# A nanobody against a HicB-like antitoxin domain

The target was a HicB-like antitoxin domain-containing protein from the Parcubacteria group.

Target sequence: MNTLAFQLSVSFIKENDQFVAFSPALDLSTAGKTLEEAKKHFTEAAQLFFEELKESGNTEEVLSGLGWAKKNDSFIPPMIVSQQIESIRIPAF

Starting nanobody: EVQLVESGGGLVQTGDSLRLSCAASGSILSNNQVAWFRQAPGKQRELVARVGSLGITFYADFAKVRFTISRDTAKQTVYLQMSSLRPEDTAVYYCAVIWGGSYYWGQGTQVTVSS

A model of the two together, with the target as the first chain:
């Protein structure tokens, strides 16, 4: 069984009763009731996403539209160069 | 208990337009990746269009000019606007969403395009 491994940046956001996992490189989100479940669900969701791309023959077009680069026989995800906390001032309501 | 319900299919003539709707329970259509697929008799199911969490869209080649996917978060509905319909578009159309670690599918809506 041939497999490919990618390293993707995933953000986890607590929303009320759940944790949402989001990857901008895939434009894909999913959720779980715990952080651990959200991590598991994201891995499964990403696998389903790539399996569909393989079945439909649309891998290059879809990934290119998501900002991935093609290099010879490989695809390179968009690079995250920085994550920062910013102070934002807003009008009081 | 994710439930998806497609609607808007029917019998139309070549050149007509249809708008398909996909409604879901809860708020799962706000941020999740949602796709439309179709399956014609005797053929494999094929992707028509997809919209992701940030609204980035993808269209199969046959759909790029004639079909538009959109999301209305207020109504928890995803649409497929189809125009310039052809007999080759005759199929059962399904919406699908990845929720948790699984794909969930609606029961489908039939679109039939006559000559």
């Amino acid at each position: 069984m041939n497999t490919l491994a990618f390293q993707l940046s995933v953000s986890f956001i607590k929303e009320n009763d759940q944790f949402v996992a989001f990857s901008p490189a895939l434009d894909l989100s999913t959720a779980g009731k715990t952080l651990e479940e959200a991590k598991k669900h994201f891995t499964e969701a990403a696998q389903l996403f790539f399996e569909e791309l393989k079945e439909s023959g649309n891998t290059e077009e879809v990934l290119s539209g998501l900002g991935w680069a093609k290099k010879n026989d490989s695809f390179i995800p968009p690079m995250i160069v920085s994550q920062q906390i910013e102070s934002i001032r807003i009008p009081a309501f | 208990e994710v439930q998806l319900v497609e609607s808007g299919g029917g019998l139309v003539q070549t050149g007509d337009s249809l708008r398909l709707s996909c409604a879901a329970s809860g708020s799962i259509l706000s941020n999740n990746q949602v796709a439309w697929f179709r399956q014609a008799p005797g053929k494999q199911r094929e992707l028509v269009a997809r919209v992701g969490s940030l609204g980035i869209t993808f269209y199969a080649d046959f759909a790029k000019v004639r079909f538009t996917i959109s999301r209305d978060t207020a109504k928890q509905t995803v649409y497929l606007q189809m125009s310039s319909l052809r007999p080759e578009d005759t199929a059962v159309y399904y919406c699908a969403v990845i929720w948790g670690g699984s794909y969930y599918w609606g029961q489908g809506t039939q679109v039939t395009v006559s000559s």

Structures and binding outcomes alike were computed, and none was checked by experiment. Numbering is sequential along each chain and follows no antibody scheme.

In the starting design, CDR2 lay along a target strand, with binder Ser53 hydrogen-bonded to target Asp27 and Ser29. Binder Gln33 reached target Leu28 and Phe49, while binder Ile98 and Tyr103, in CDR3, rested on a target helix at Ala45 and Leu48. Each trial modified the working design, the best so far.

## The strand edge and neighbouring helix

Trial 1 changed asparagine 32 to leucine in CDR1 and leucine 54 to histidine in CDR2. Asn32 had grazed target Ser29 and Thr30; Leu54 had packed against target Phe22 and Asp27. Predicted affinity increased, and this became the working design. His54 kept the Phe22 contact and Leu32 remained peripheral. The gain may have been indirect, since binder Leu29 settled onto target Val20, Ser29 and Thr30.

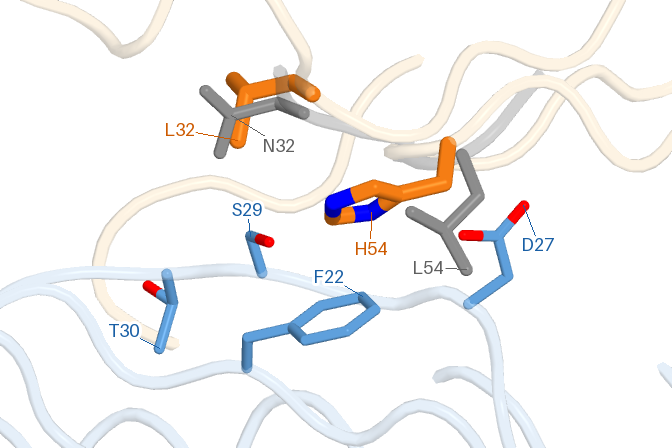
Leucine 54 to histidine and asparagine 32 to leucine, with old side chains gray, new ones orange, and target Phe22, Asp27, Ser29 and Thr30 blue. These views use one predicted model apiece and draw its polar contacts as dashes; only those that persist from model to model count as bonds in the text.

Trial 2 changed serine 53 to glutamine and glycine 101 to proline. Ser53 had bonded to the target strand, while Gly101 had skimmed the helix. The modelled grip was far looser than before. Pro101 met target Glu44, but Gln53 lost the bonds to the backbone of target Asp27 and Ser29 that the serine side chain had made, perhaps being too long.

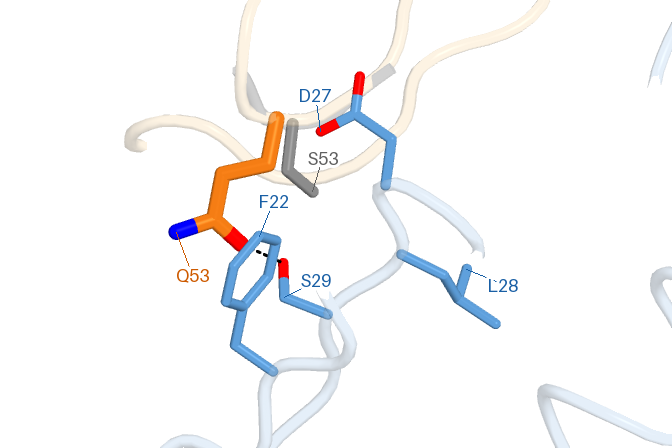
Serine 53 to glutamine, with target Phe22, Asp27 and Ser29.

Trial 3 changed glutamine 33 to phenylalanine and tyrosine 103 to arginine. Gln33 had bonded to the backbone of target Leu26 and Asp27; Tyr103 had touched target Leu48. With these introduced, predicted affinity held about steady, and neither was kept. Phe33 retained the Leu28 and Phe49 packing without the bonds, while Arg103 added a bond to the Leu48 backbone, possibly an even trade.

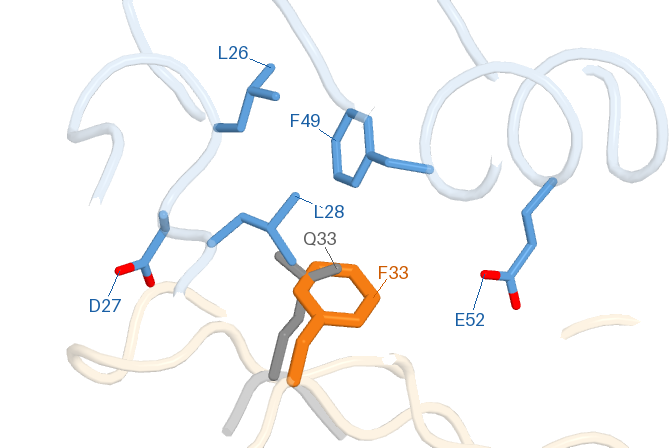
Glutamine 33 to phenylalanine, with target Leu26, Asp27, Leu28 and Phe49.

Trial 4 changed leucine 29 to methionine, glutamine 33 to tyrosine, phenylalanine 58 to asparagine and tyrosine 103 to arginine. Leu29 had covered target Val20, Ser29 and Thr30, and Phe58 target Asn58, Glu61 and Val62; the others sat as before. Computed affinity rose, and all four were carried forward. Met29 left Val20, but Tyr33 bonded to target Glu52, binder Asn58 to target Asn58, and Arg103 to the Leu48 backbone. Tyrosine's hydroxyl, absent from phenylalanine, plausibly helped, though it was not tested alone.

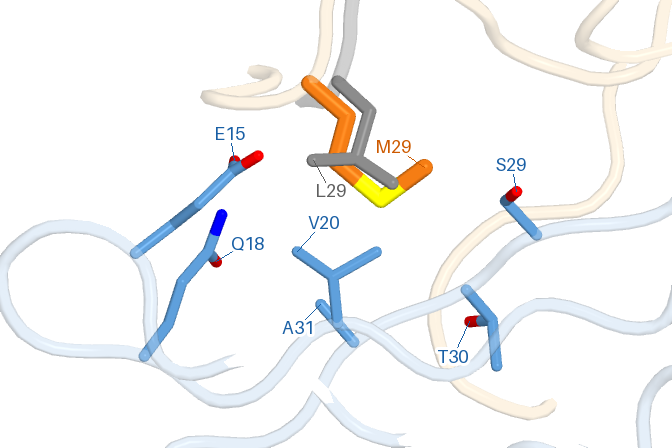
Leucine 29 to methionine, with target Val20, Ser29 and Thr30.

## The loops around target Asp27 and Ser29

Trial 5 changed arginine 50 to lysine, serine 53 to lysine, glycine 55 to phenylalanine and serine 102 to glycine. Arg50 had bonded to target Ser56, Ser53 to the strand, and the Gly55 backbone to target Asp27; Ser102 had grazed target Leu48. Predicted affinity decreased sharply. The bonds to target Ser56 and Ser29 from positions 50 and 53 vanished, as did position 55's bond, suggesting a disrupted CDR2 network.

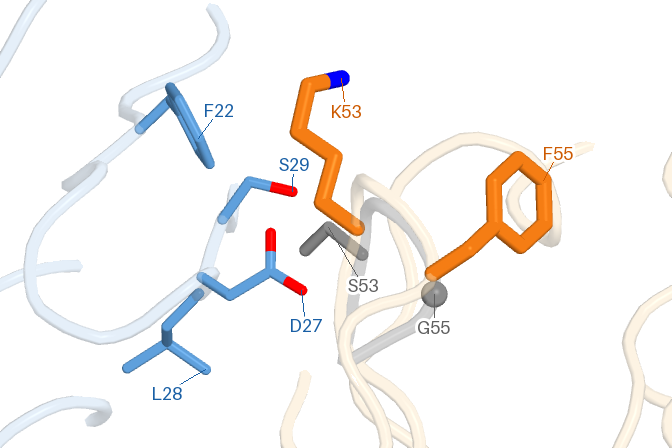
Serine 53 to lysine and glycine 55 to phenylalanine, with target Phe22, Asp27 and Ser29.

Trial 6 changed isoleucine 28 to proline and methionine 29 to proline. Ile28 had made no lasting contact; Met29 had lain on target Ser29 and Thr30. The modelled grip was hardly tighter or looser, and the working design stood. Pro29 shifted to target Val20 and binder Trp99 picked up target Ser29, perhaps compensating.

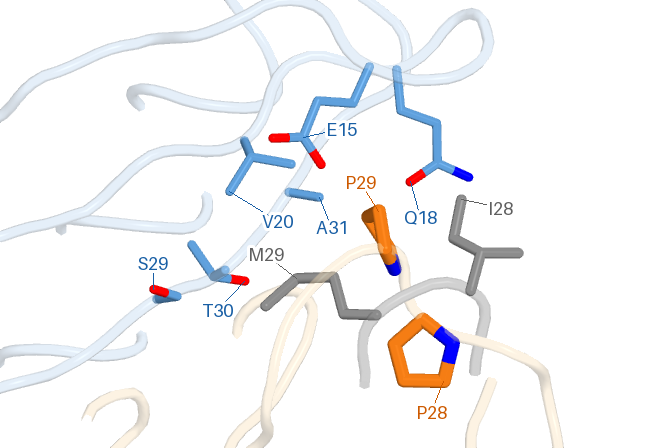
Isoleucine 28 and methionine 29 to proline, with target Val20, Ser29 and Thr30.

Trial 7 changed methionine 29 to tyrosine, serine 53 to asparagine, glycine 100 to leucine and serine 102 to isoleucine. Met29 and Ser53 had contacted the strand, the Gly100 backbone had bonded to target Thr30, and Ser102 had brushed target Leu48. Predicted affinity fell steeply. No reliable binding arrangement emerged, so contacts could not explain the loss.

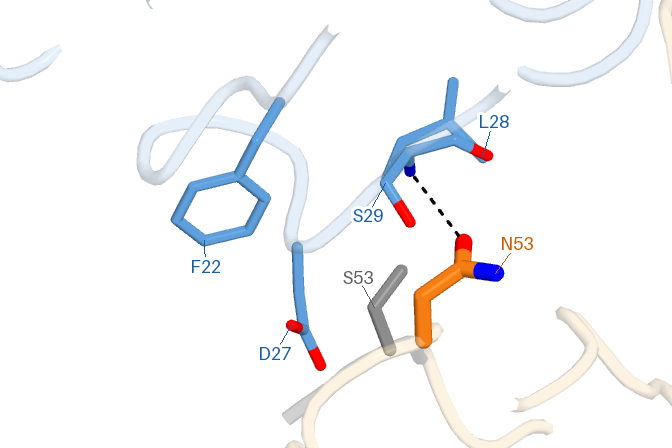
Serine 53 to asparagine, with target Phe22, Asp27 and Ser29.

## The patches at target Phe49 and Leu66

Trial 8 changed tyrosine 33 to isoleucine and isoleucine 56 to phenylalanine. Tyr33 had engaged target Leu28, Phe49 and Glu52; Ile56 had touched target Asp27 and Leu66. Computed affinity dropped far below the working design's. Phe56 added target Gly65, but Ile33 lost Glu52 and binder Ser53 lost a bond to target Ser29. Those losses probably outweighed the extra packing.

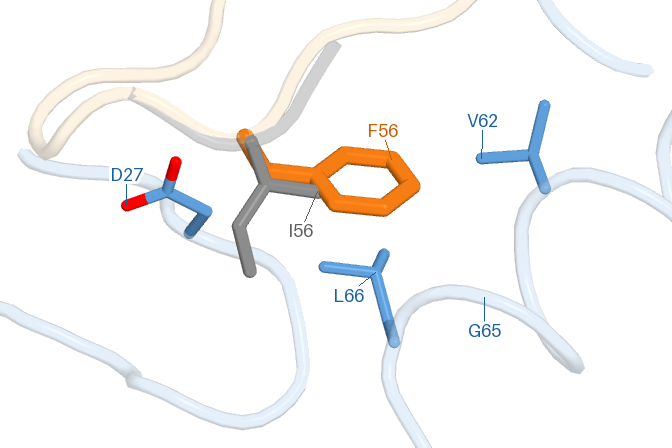
Isoleucine 56 to phenylalanine, with target Asp27, Gly65 and Leu66.

Trial 9 changed methionine 29 to leucine, leucine 32 to asparagine, isoleucine 56 to phenylalanine and serine 102 to glycine. Met29 and Ile56 had sat as described, while Leu32 and Ser102 had made little or no contact. Predicted affinity increased, and this became the working design. Leu29 regained target Val20, and Phe56 spanned target Asp27, Val62, Gly65 and Leu66. Broader nonpolar packing likely helped, and Phe56's presence here pointed to Ile33 as the previous trial's liability.

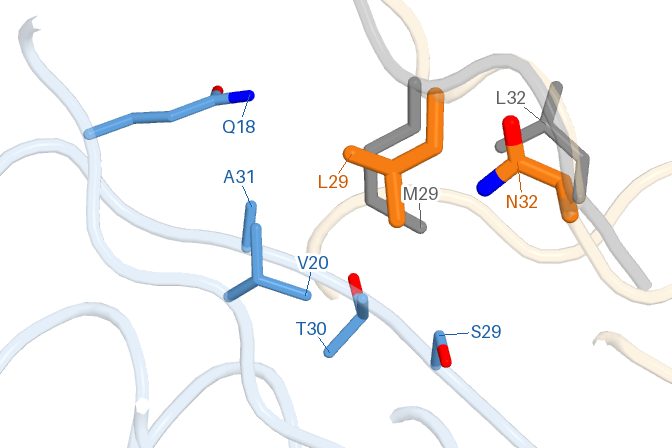
Methionine 29 to leucine and leucine 32 to asparagine, with target Val20, Ser29 and Thr30.

## The CDR2 turn and CDR3

Trial 10 changed glycine 52 to arginine, glycine 55 to leucine, tyrosine 59 to phenylalanine and arginine 103 to lysine. Both glycines had adjoined target Asp27, Tyr59 had grazed target Asn58 and Glu61, and Arg103 had by now formed a salt bridge with target Glu52. The modelled grip was much looser. The complex could not be placed confidently; side chains replacing the glycines may have crowded the turn.

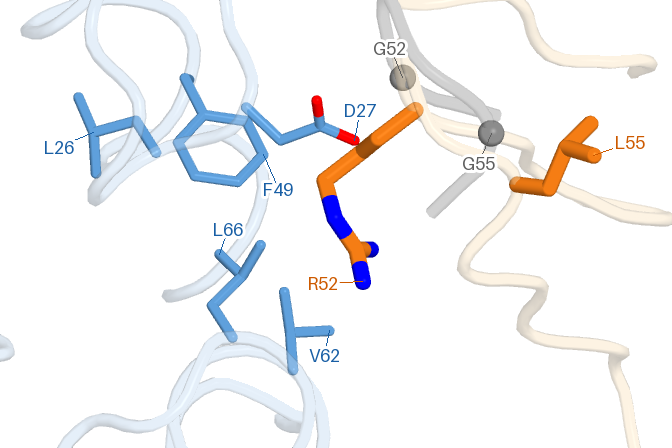
Glycine 52 to arginine and glycine 55 to leucine, with target Asp27, Phe49 and Leu66.

Trial 11 changed glycine 52 to aspartate, glycine 55 to glutamate, isoleucine 98 to threonine and glycine 101 to aspartate. Ile98 had packed against target Ala45, Leu48 and Phe49, while the glycines had bordered target Asp27 or, for Gly101, Glu44. Predicted affinity fell heavily. Again no dependable complex formed. Added acids near acidic target residues could have been repelled, and threonine offered less hydrophobic surface.

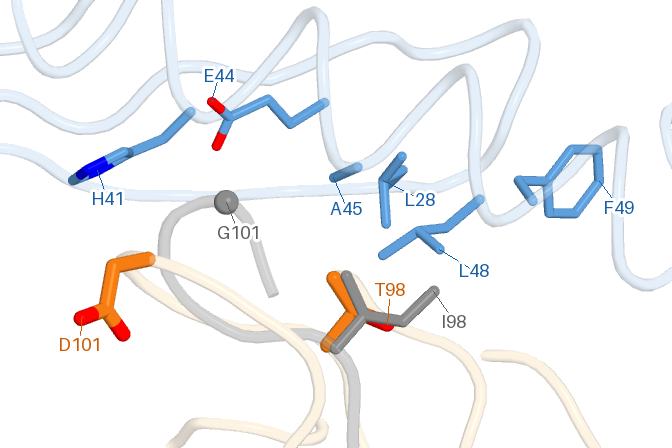
Isoleucine 98 to threonine and glycine 101 to aspartate, with target Glu44, Ala45, Leu48 and Phe49.

## The helix carrying target Val62

Trial 12 changed phenylalanine 56 to isoleucine and asparagine 58 to phenylalanine. Phe56 had covered the patch from target Val62 to Leu66, and binder Asn58 had bonded to target Asn58. Computed affinity fell. Ile56 no longer reached Val62 or Gly65, and Phe58 kept Val62 without the bond; either loss could have mattered.

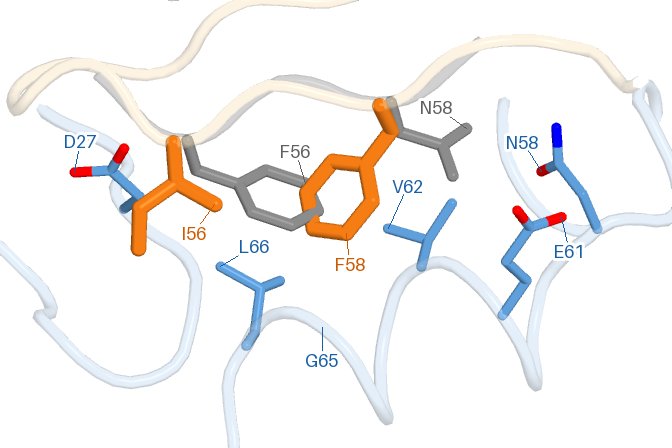
Phenylalanine 56 to isoleucine and asparagine 58 to phenylalanine, with target Asn58, Val62, Gly65 and Leu66.

Trial 13 changed asparagine 31 to serine and phenylalanine 56 to serine. Asn31 had only brushed target Ser29, while Phe56 had covered the helical patch. Predicted affinity decreased. Binder Ser56 added a bond to target Asp27 but left the helix, and binder Leu29 lost its packing. One bond apparently could not replace the nonpolar contacts.

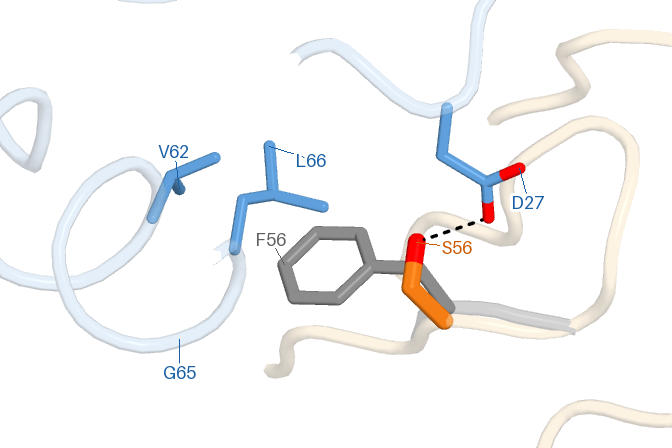
Phenylalanine 56 to serine, with target Asp27, Val62, Gly65 and Leu66.

## The surface from target Glu52 to Asp27

Trial 14 changed alanine 35 to isoleucine, tyrosine 59 to tryptophan, glycine 100 to aspartate and arginine 103 to histidine. Ala35 and Tyr59 had made glancing contacts, Gly100 had bonded to target Thr30, and Arg103 had paired with target Glu52. The modelled grip was far looser. The Thr30 bond and the salt bridge disappeared. Ile35 pressed on Glu52 and binder Tyr33 lost it, so that acid may have been left short of polar partners.

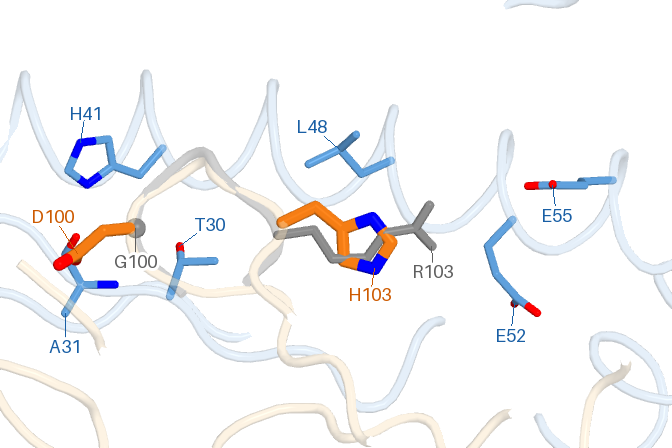
Glycine 100 to aspartate and arginine 103 to histidine, with target Thr30, His41, Leu48 and Glu52.

Trial 15 changed tyrosine 33 to glutamate, histidine 54 to leucine, glycine 55 to serine and phenylalanine 56 to tyrosine. Tyr33 had bonded to target Glu52 and the other three to target Asp27. Predicted affinity fell sharply. The binder shifted: Glu33 kept only target Leu28, Leu54 and Ser55 each lost an Asp27 bond, and Tyr56 left the helix. Glutamate probably suited neither target Phe49 nor Glu52.

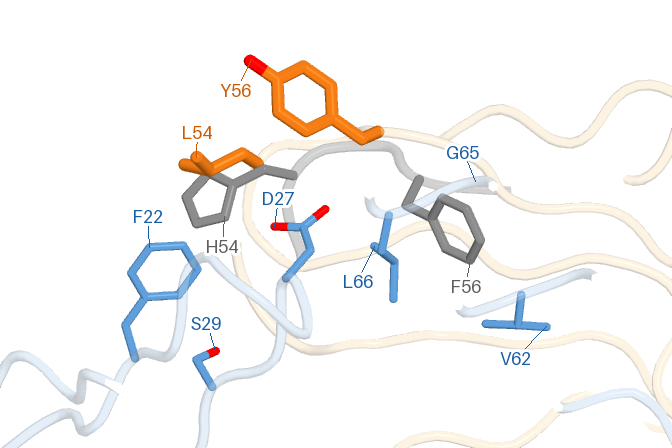
Histidine 54 to leucine and phenylalanine 56 to tyrosine, with target Phe22, Asp27, Val62 and Leu66.

Trial 16 changed glycine 52 to proline and glycine 55 to glutamate, both beside target Asp27. Computed affinity dropped greatly. Pro52 reached target Phe49 and Glu55 kept its backbone bond, though binder Leu29 lost its packing. Contacts explained little; strain in the turn or charge repulsion was possible.

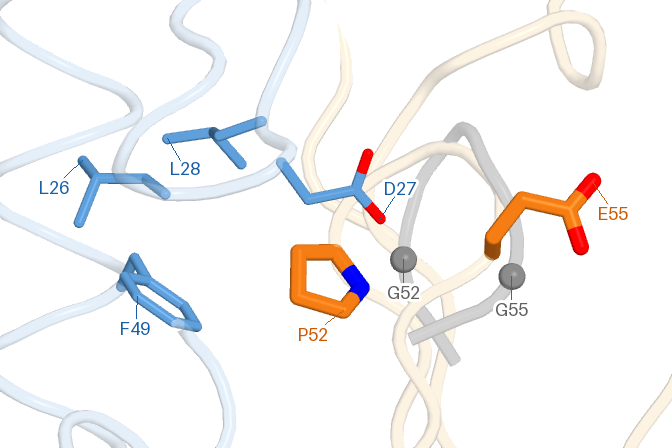
Glycine 52 to proline and glycine 55 to glutamate, with target Asp27 and Phe49.

Trial 17 changed glycine 52 to lysine, histidine 54 to leucine, phenylalanine 56 to valine and glycine 102 to arginine. The first three had flanked target Asp27, and Gly102 had grazed target Leu48. Predicted affinity decreased steeply, with no trustworthy placement. Every variant replacing Gly52 had fared similarly, suggesting little room there, although none changed it alone.

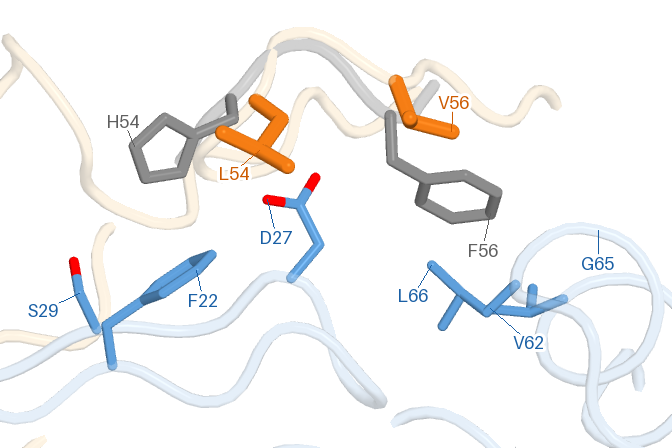
Histidine 54 to leucine and phenylalanine 56 to valine, with target Phe22, Asp27, Val62 and Leu66.

## What the target wants

The best design came from trial 9, with a confidently modelled interface and predicted binding far above the start. It carried Tyr33, His54, Phe56, Asn58, Gly102 and Arg103.

Final nanobody: EVQLVESGGGLVQTGDSLRLSCAASGSILSNNYVAWFRQAPGKQRELVARVGSHGFTNYADFAKVRFTISRDTAKQTVYLQMSSLRPEDTAVYYCAVIWGGGRYWGQGTQVTVSS

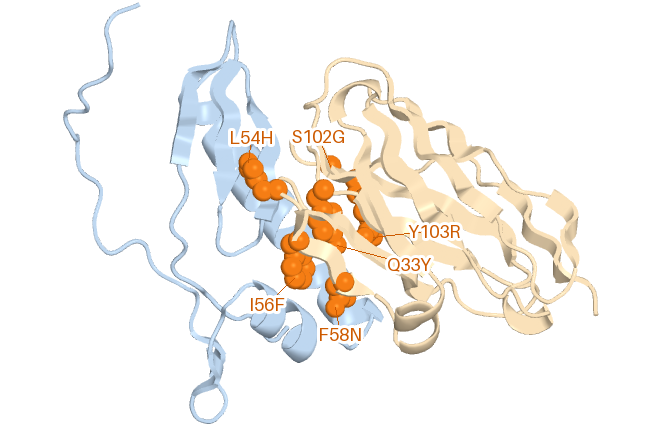
The final complex, with the target pale blue, the binder pale orange and side chains differing from the start as orange spheres.

Substitutions were always grouped, so individual preferences remain inferences. The predictions favor a compact CDR2 against target Asp27 and Ser29, with glycines at binder 52 and 55, serine at 53 and histidine at 54. They favor hydrophobic cover from binder Phe56 on target Val62 to Leu66, Ile98 on Ala45, Leu48 and Phe49, and, less strictly, Leu29 on Val20. Polar partners complete the site: binder Tyr33, which also covers target Phe49, and Arg103 for target Glu52, with binder Arg50 and Asn58 for target Ser56 and Asn58. They argue against enlarging binder positions 52, 53, 55 or 100, shrinking 56, or adding acids against this already acidic surface.